# Fitting an antibody to a KTSC domain

This site on a KTSC domain-containing protein poses a mixed chemical problem. Acidic and aromatic side chains lie close together on its strands, beside a short helical turn. An antibody has to cover nonpolar surface while accommodating charges that are costly to take out of water.

Target sequence: MPHVQSEAVAQIEYDAPSRTLFVRFTSGEWYSYFDVPPRVREAFEAAESKGRFFQEHIRDRYAYQGPLEVSA

Starting antibody Fv: VH: EVQLVESGAEVKKPGSSVKVSCKASGGTFNDYILSWVRQAPGQGLEWMGRIIVRLRVTRYAQKFQGRVTITADESTSTAYMELSSLRSEDTAVYYCARRLDGSSSSGMEYWGQGTTVTVSS VL: QSALTQPASVSGSLGQSVTISCTGTSSDERLMSRVSWYQQHPGKAPNLMIYDTTRASGVSNRFSGSKSGNTASLTISGLQAEDEADYYCSSYVSRNLLVFGGGTKLTVL

Predicted starting complex, target first:
């Protein structure tokens, strides 16, 4: 499971065709989470606390890759 | 109206690198998800990877991980694919292709004309 | 070796219909969503024909796409000489990877 230095969420992006959720944390790091259903993405975007939603519903439930390399 | 124009043909020695460019016109470059797809002579299409331009986040097919680098230059609306440690098996036509970021469409609607890379000693 | 399997070739006579199959090797068909189909004439870049169940702009209604279980199909009705080409399916498999099928050569008799 991913262990990020900070689970405070700065940005959420989603690619519907590939069902990939991209999360940028306040540390500046990006992670991708795979096979995330659209309804989970919608709930995440609507959540009152993004950090709590991430901990409860994303962090330990989806395969991931990160920190991602960001192209110059 | 959207166009992707690739750099010219390349002849390379084994062990060297090649960097192919893909200049986009029409539309908003920052909204693009650009893939690189190659096709060896007489063979099928092979996806190499993509960049989500707005996020600058890349993903590579496992076969090419470690040898391929995809970049984008927003100021010139140009994406690049660099393939290192070339082998004769890398002889192929290299295409750039685009779909839109944030779209529910899964298809790549626009393709470059292809860049022929020949690796021979 | 592709995660999507297509027949190497199919053929049909002018005016007939043909169907080209594209079958995933993954057991989880939900991960193989949003199949696209491309037509490629010799020496040309691929041309998008179908994405999901939608025809791309300018594509004849003779082309239709469908999916059942772990198999997507492209059906071409009223075959014309110009339909002779290579056809590729693509789909997302797991972990945000896009793959192409091996391609099908369509011969119009």
């Amino acid at each position: 499971m991913p262990h990020v230095q900070s689970e405070a969420v700065a940005q959420i992006e989603y690619d519907a065709p590939s069902r990939t959720l991209f999360v940028r944390f306040t540390s500046g790091e990006w992670y991708s989470y795979f096979d995330v259903p659209p309804r989970v993405r919608e709930a995440f975007e609507a959540a009152e606390s993004k950090g709590r939603f991430f901990q409860e519903h994303i962090r330990d439930r989806y395969a991931y890759q990160g920190p991602l390399e960001v192209s110059a | 109206e959207v166009q992707l124009v690739e750099s010219g043909a390349e002849v390379k020695k084994p062990g060297s690198s090649v960097k192919v460019s893909c200049k986009a016109s029409g539309g908003t470059f920052n909204d693009y998800i650009l893939s690189w797809v190659r096709q060896a002579p007489g063979q099928g299409l092979e996806w190499m990877g993509r960049i989500i331009v707005r996020l600058r986040v890349t993903r590579y097919a496992q076969k090419f991980q470690g040898r391929v680098t995809i970049t984008a230059d927003e100021s010139t609306s140009t994406a690049y694919m660099e393939l290192s440690s070339l082998r004769s098996e890398d002889t192929a036509v290299y295409y750039c292709a685009r779909r839109l970021d944030g779209s529910s469409s899964s298809g790549m609607e626009y393709w470059g004309q292809g860049t022929t890379v020949t690796v021979s000693s | 070796q592709s995660a999507l399997t297509q027949p190497a070739s199919v053929s049909g006579s002018l005016g007939q219909s043909v169907t080209i199959s594209c079958t995933g090797t993954s057991s989880d068909e939900r991960l193989m969503s949003r199949v696209s189909w491309y037509q490629q004439h010799p020496g040309k870049a691929p041309n998008l024909m179908i994405y999901d169940t939608t025809r791309a702009s300018g594509v004849s209604n003779r082309f239709s796409g469908s999916k059942s279980g772990n198999t997507a199909s492209l059906t071409i009705s009223g075959l014309q000489a110009e339909d002779e080409a290579d056809y590729y399916c693509s789909s997302y498999v797991s972990r945000n990877l896009l793959v192409f099928g091996g391609g099908t050569k369509l011969t119009v008799l």

All structures here are predicted, and every binding outcome comes from scoring those models, not from measurement. Numbering runs sequentially along each chain. Antibody residues are marked heavy or light, and the rest belong to the target.

At the start, CDR-H2 lies over the target's Glu13, Phe22 and Trp30, CDR-H3 meets Asp15 and Pro17, and the light chain reaches from Pro17 to Phe34. Each round tests one substitution against the baseline, the best design so far.

## The heavy loops, from the target's tail to its helical turn

Round 1: what does heavy R56W do in CDR-H2?

Result: Predicted affinity decreases sharply, and the baseline stays. The arginine rests against Ser71 in the target's tail, and their backbones share a hydrogen bond. With tryptophan, the complex cannot be modelled reliably. The bulky ring may fit poorly, but there are no trustworthy contacts to confirm it.

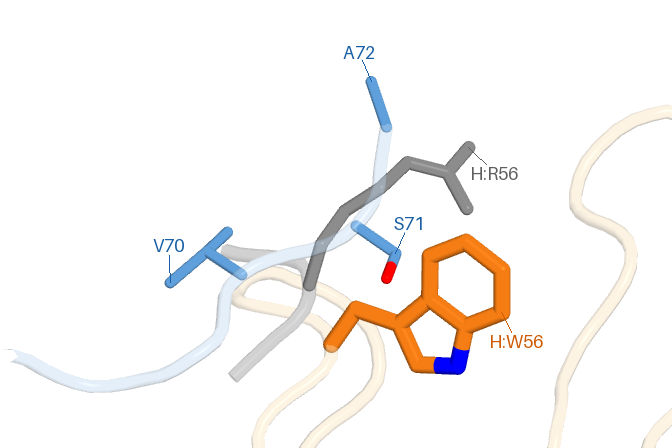
Heavy R56W, with the old side chain in gray, the new one in orange, and target Val70, Ser71 and Ala72 in blue. In every panel, a dashed line is a polar contact in that particular model; some don't hold up in repeat predictions, and the text doesn't count them.

Round 2: how does heavy D101F fare in CDR-H3?

Result: Computed binding goes up greatly, making this the baseline. The aspartate has no stable partner, whereas phenylalanine lies against target Glu13, Tyr14, Asp15 and Phe22. The gain plausibly comes from both covering that surface and removing a negative charge near acidic side chains.

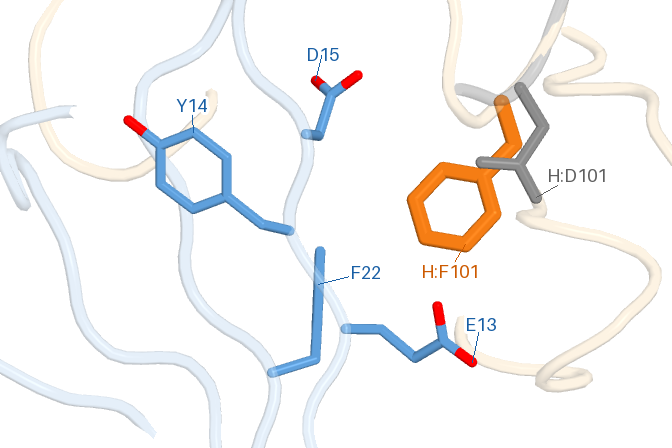
Heavy D101F with target Glu13, Tyr14, Asp15 and Phe22.

Round 3: what follows from heavy R99V in the same loop?

Result: The calculation strongly disfavors it. The arginine forms a salt bridge with target Asp15 and leans on Pro17. Valine is short and uncharged, so it cannot supply that bridge, though the model is too uncertain to show where it sits.

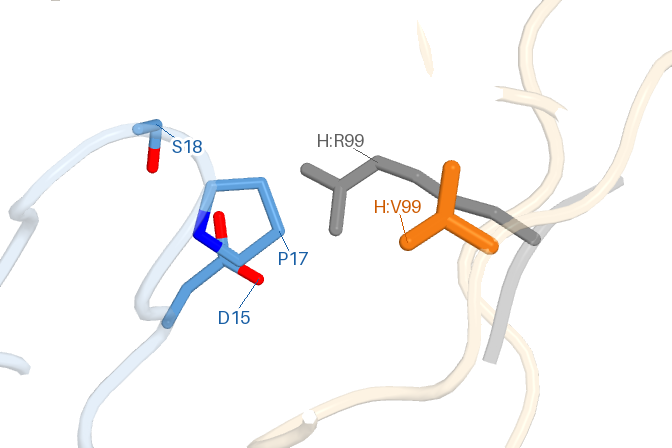
Heavy R99V with target Asp15, Pro17 and Ser18.

Round 4: back in CDR-H2, what about heavy R56V?

Result: Predicted affinity is essentially unchanged, so arginine stays. Valine still touches target Ser71 but loses the hydrogen bonds to the Ser71 and Ala72 backbones. Those bonds may matter little, or new light-chain contacts with target Asp35 and Ser18 may offset them.

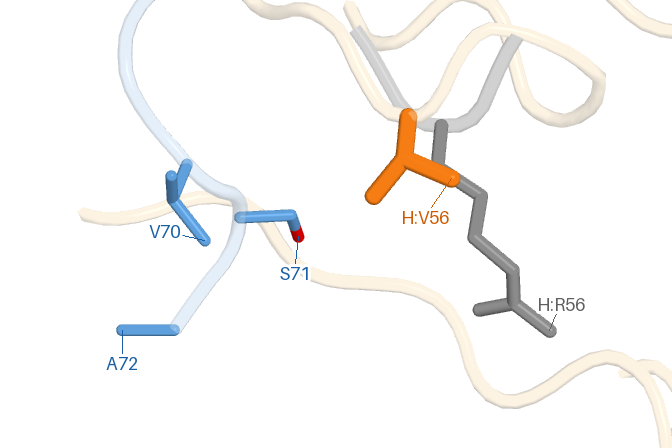
Heavy R56V beside target Val70, Ser71 and Ala72.

Round 5: does heavy S105Y in CDR-H3 change anything?

Result: The two designs are about level by the score, and serine stays. Either residue only grazes target Pro17, so the added ring appears to find no surface to cover.

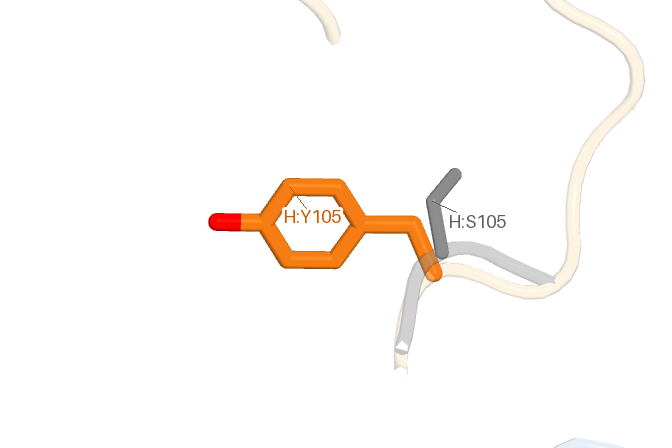
Heavy S105Y, with no target residue close enough to be drawn.

## Around target Asp15 and Pro17

Round 6: what is the effect of light R34Y in CDR-L1?

Result: It is expected to help, and it joins the baseline. Both residues contact target Pro17, but an aromatic face may suit the proline ring better. Elsewhere, the backbone of heavy Gly102 gains a hydrogen bond to Asp15, while some packing on Trp30, Pro17 and Thr20 is lost, so the cause may not be purely local.

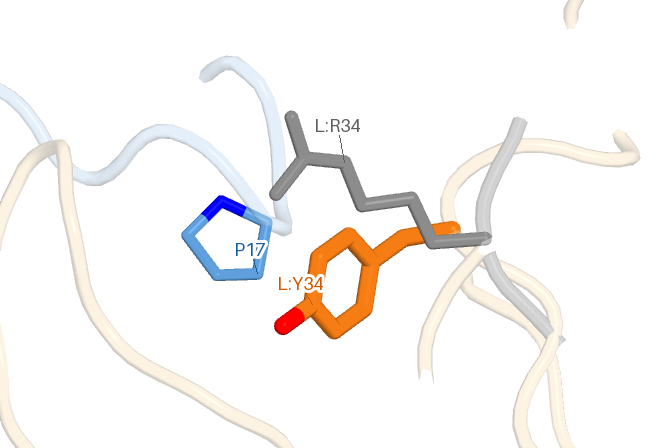
Light R34Y beside target Pro17.

Round 7: how does a small polar residue fare, with heavy R99S?

Result: Computed binding goes down. Serine keeps neither the arginine's salt bridge to target Asp15 nor its contact with Pro17, probably because it lacks both charge and reach.

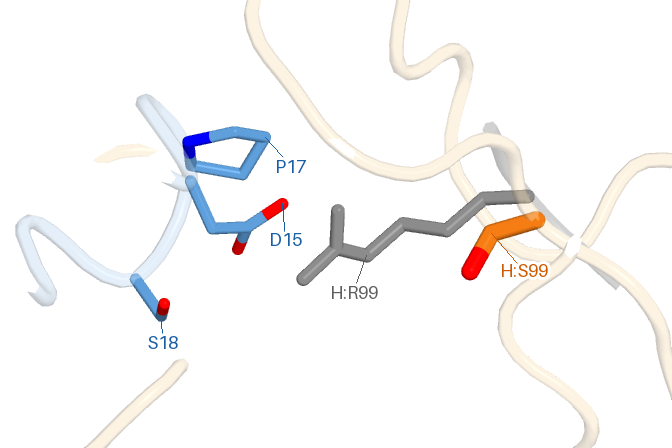
Heavy R99S with target Asp15, Pro17 and Ser18.

Round 8: what happens when heavy F101L trades a ring for a branched chain?

Result: Leucine is inferior by the score. Phenylalanine presses against target Glu13, Asp15 and Phe22, while leucine only brushes Glu13, Tyr14 and Asp15. Being nonpolar seems insufficient here, and the ring's breadth likely matters.

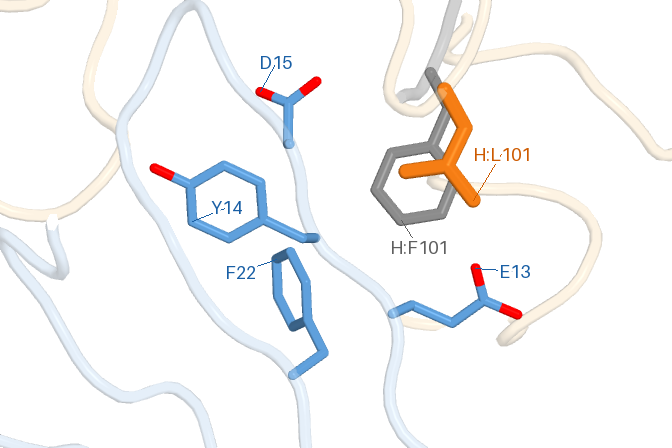
Heavy F101L among target Glu13, Tyr14, Asp15 and Phe22.

Round 9: one position along, what does heavy G102N do?

Result: It is expected to hurt. The glycine backbone hydrogen-bonds to target Asp15 and to the backbone of Ala16, whereas asparagine makes only glancing contact with Asp15. A side chain may keep the loop from approaching as closely.

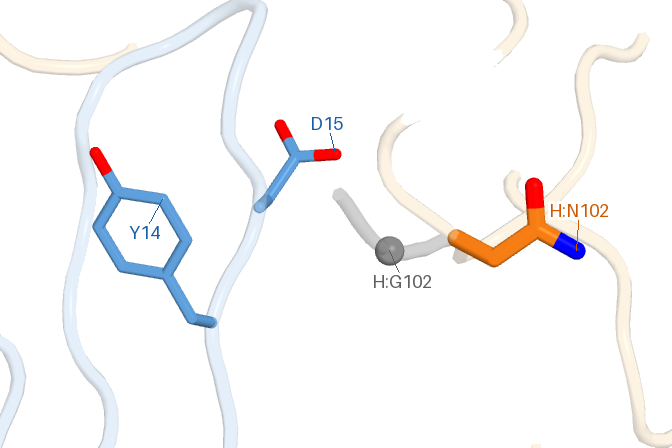
Heavy G102N near target Tyr14 and Asp15.

Round 10: what about a long, neutral side chain, with heavy R99Q?

Result: Predicted affinity decreases. Glutamine can donate hydrogen bonds, yet it holds no steady contact where arginine engages target Asp15 and Pro17. The bond from heavy Gly102 to Asp15 also goes. Polarity alone apparently cannot replace arginine's charge and length.

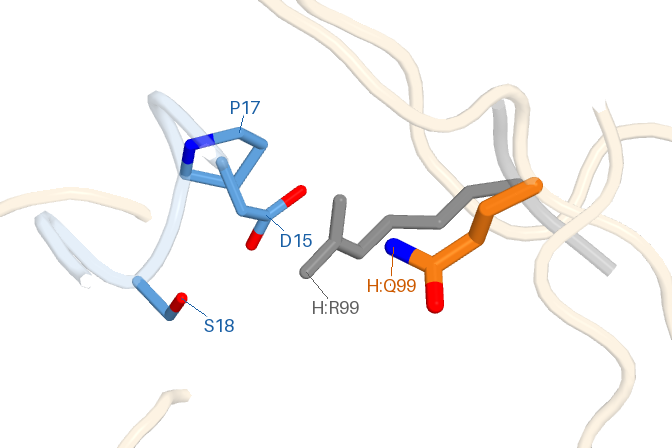
Heavy R99Q with target Asp15, Pro17 and Ser18.

## CDR-L3 and the heavy loops along the strands

Round 11: how does light N96I fare in CDR-L3?

Result: Computed binding goes down steeply. Asparagine hydrogen-bonds to target Ser18 and Thr20 and touches Phe34. Isoleucine contacts the same residues without those bonds, and heavy Gly102 loses its bond to Asp15. A branched, nonpolar group may sit badly against the target's hydroxyls.

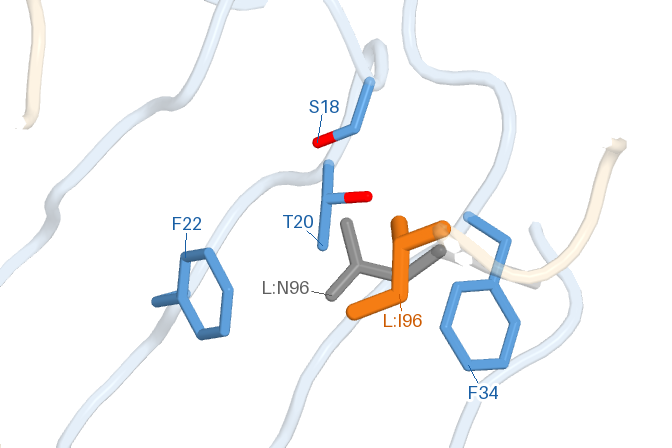
Light N96I with target Ser18, Thr20, Phe22 and Phe34.

Round 12: what comes of heavy R54A in CDR-H2?

Result: Alanine is disfavored by the calculation. The salt bridge to target Glu13 disappears, and alanine finds no partner, which likely explains the cost. New light-chain contacts with Arg19 and Asp35 do not make up the difference.

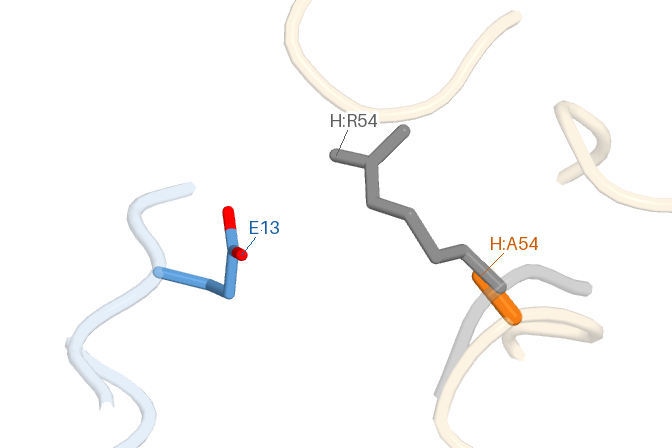
Heavy R54A beside target Glu13.

Round 13: in the same loop, what does heavy I51S do?

Result: Computed binding holds about steady, and isoleucine stays. It only skims target Ser71, and serine makes no lasting contact, so this position seems peripheral to the interface.

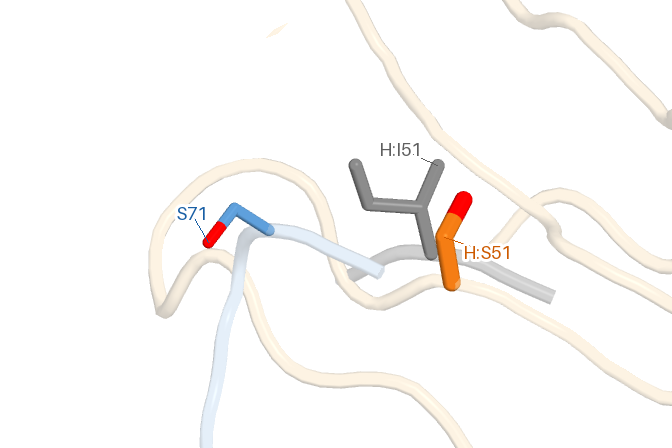
Heavy I51S near target Ser71.

Round 14: what happens when heavy R99G removes the side chain?

Result: It is expected to hurt badly. The arginine's contacts with target Asp15 and Pro17 vanish, and a new hydrogen bond from heavy Ser105 to Asp15 does not compensate. Glycine may also loosen the base of CDR-H3.

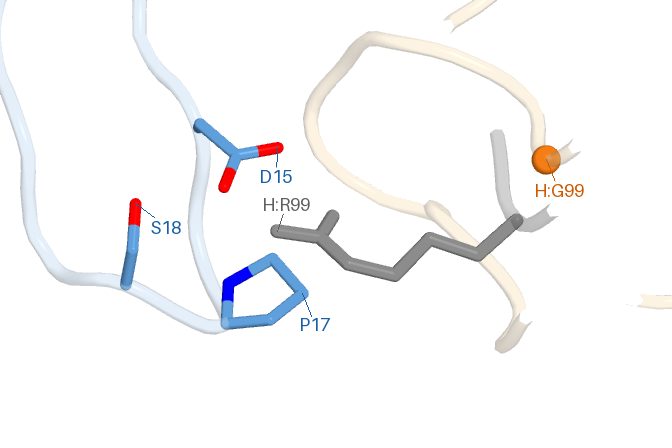
Heavy R99G with target Asp15, Pro17 and Ser18.

Round 15: how does glycine fare in CDR-L3, with light N96G?

Result: Predicted affinity increases, and this becomes the baseline. Glycine gives up asparagine's hydrogen bonds and only brushes target Ser18, Thr20, Phe34 and Asp35. Meanwhile, heavy Val57 gains packing on Phe22 and Trp30, and heavy Ser106 on Pro17, although heavy Arg56 and heavy Gly102 lose hydrogen bonds. Taken with the isoleucine result, this suggests a tight spot where less bulk lets the rest of the interface settle.

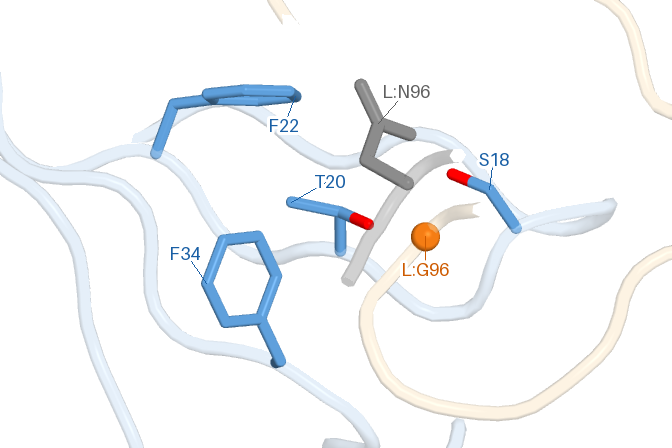
Light N96G with target Ser18, Thr20, Phe22 and Phe34.

## The whole interface

The best design of the series carries heavy D101F, light R34Y and light N96G. It is far superior to the start by the score, and its interface is modelled with confidence.

Its sequence: VH: EVQLVESGAEVKKPGSSVKVSCKASGGTFNDYILSWVRQAPGQGLEWMGRIIVRLRVTRYAQKFQGRVTITADESTSTAYMELSSLRSEDTAVYYCARRLFGSSSSGMEYWGQGTTVTVSS VL: QSALTQPASVSGSLGQSVTISCTGTSSDERLMSYVSWYQQHPGKAPNLMIYDTTRASGVSNRFSGSKSGNTASLTISGLQAEDEADYYCSSYVSRGLLVFGGGTKLTVL

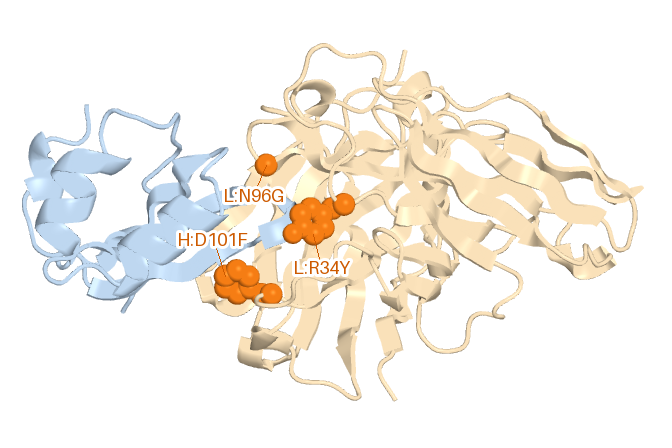
The final complex, with the target in pale blue, the antibody in pale orange, and side chains that differ from the start as orange spheres.

The predictions favor arginines opposite the target's acids: heavy Arg99 at Asp15 and heavy Arg54 at Glu13. They also favor aromatic rings where there is surface to cover, with heavy Phe101 across Glu13, Asp15 and Phe22, and light Tyr34 on Ala16 and Pro17. Heavy Ile52, heavy Leu55 and heavy Val57 supply nonpolar packing around Phe22 and Trp30, though no round tests them.

Glycine is the preferred residue among those tried at heavy 102 and light 96. The calculation argues against neutral replacements for either salt-bridging arginine, aspartate or leucine at heavy 101, tryptophan at heavy 56, and branched nonpolar bulk at light 96.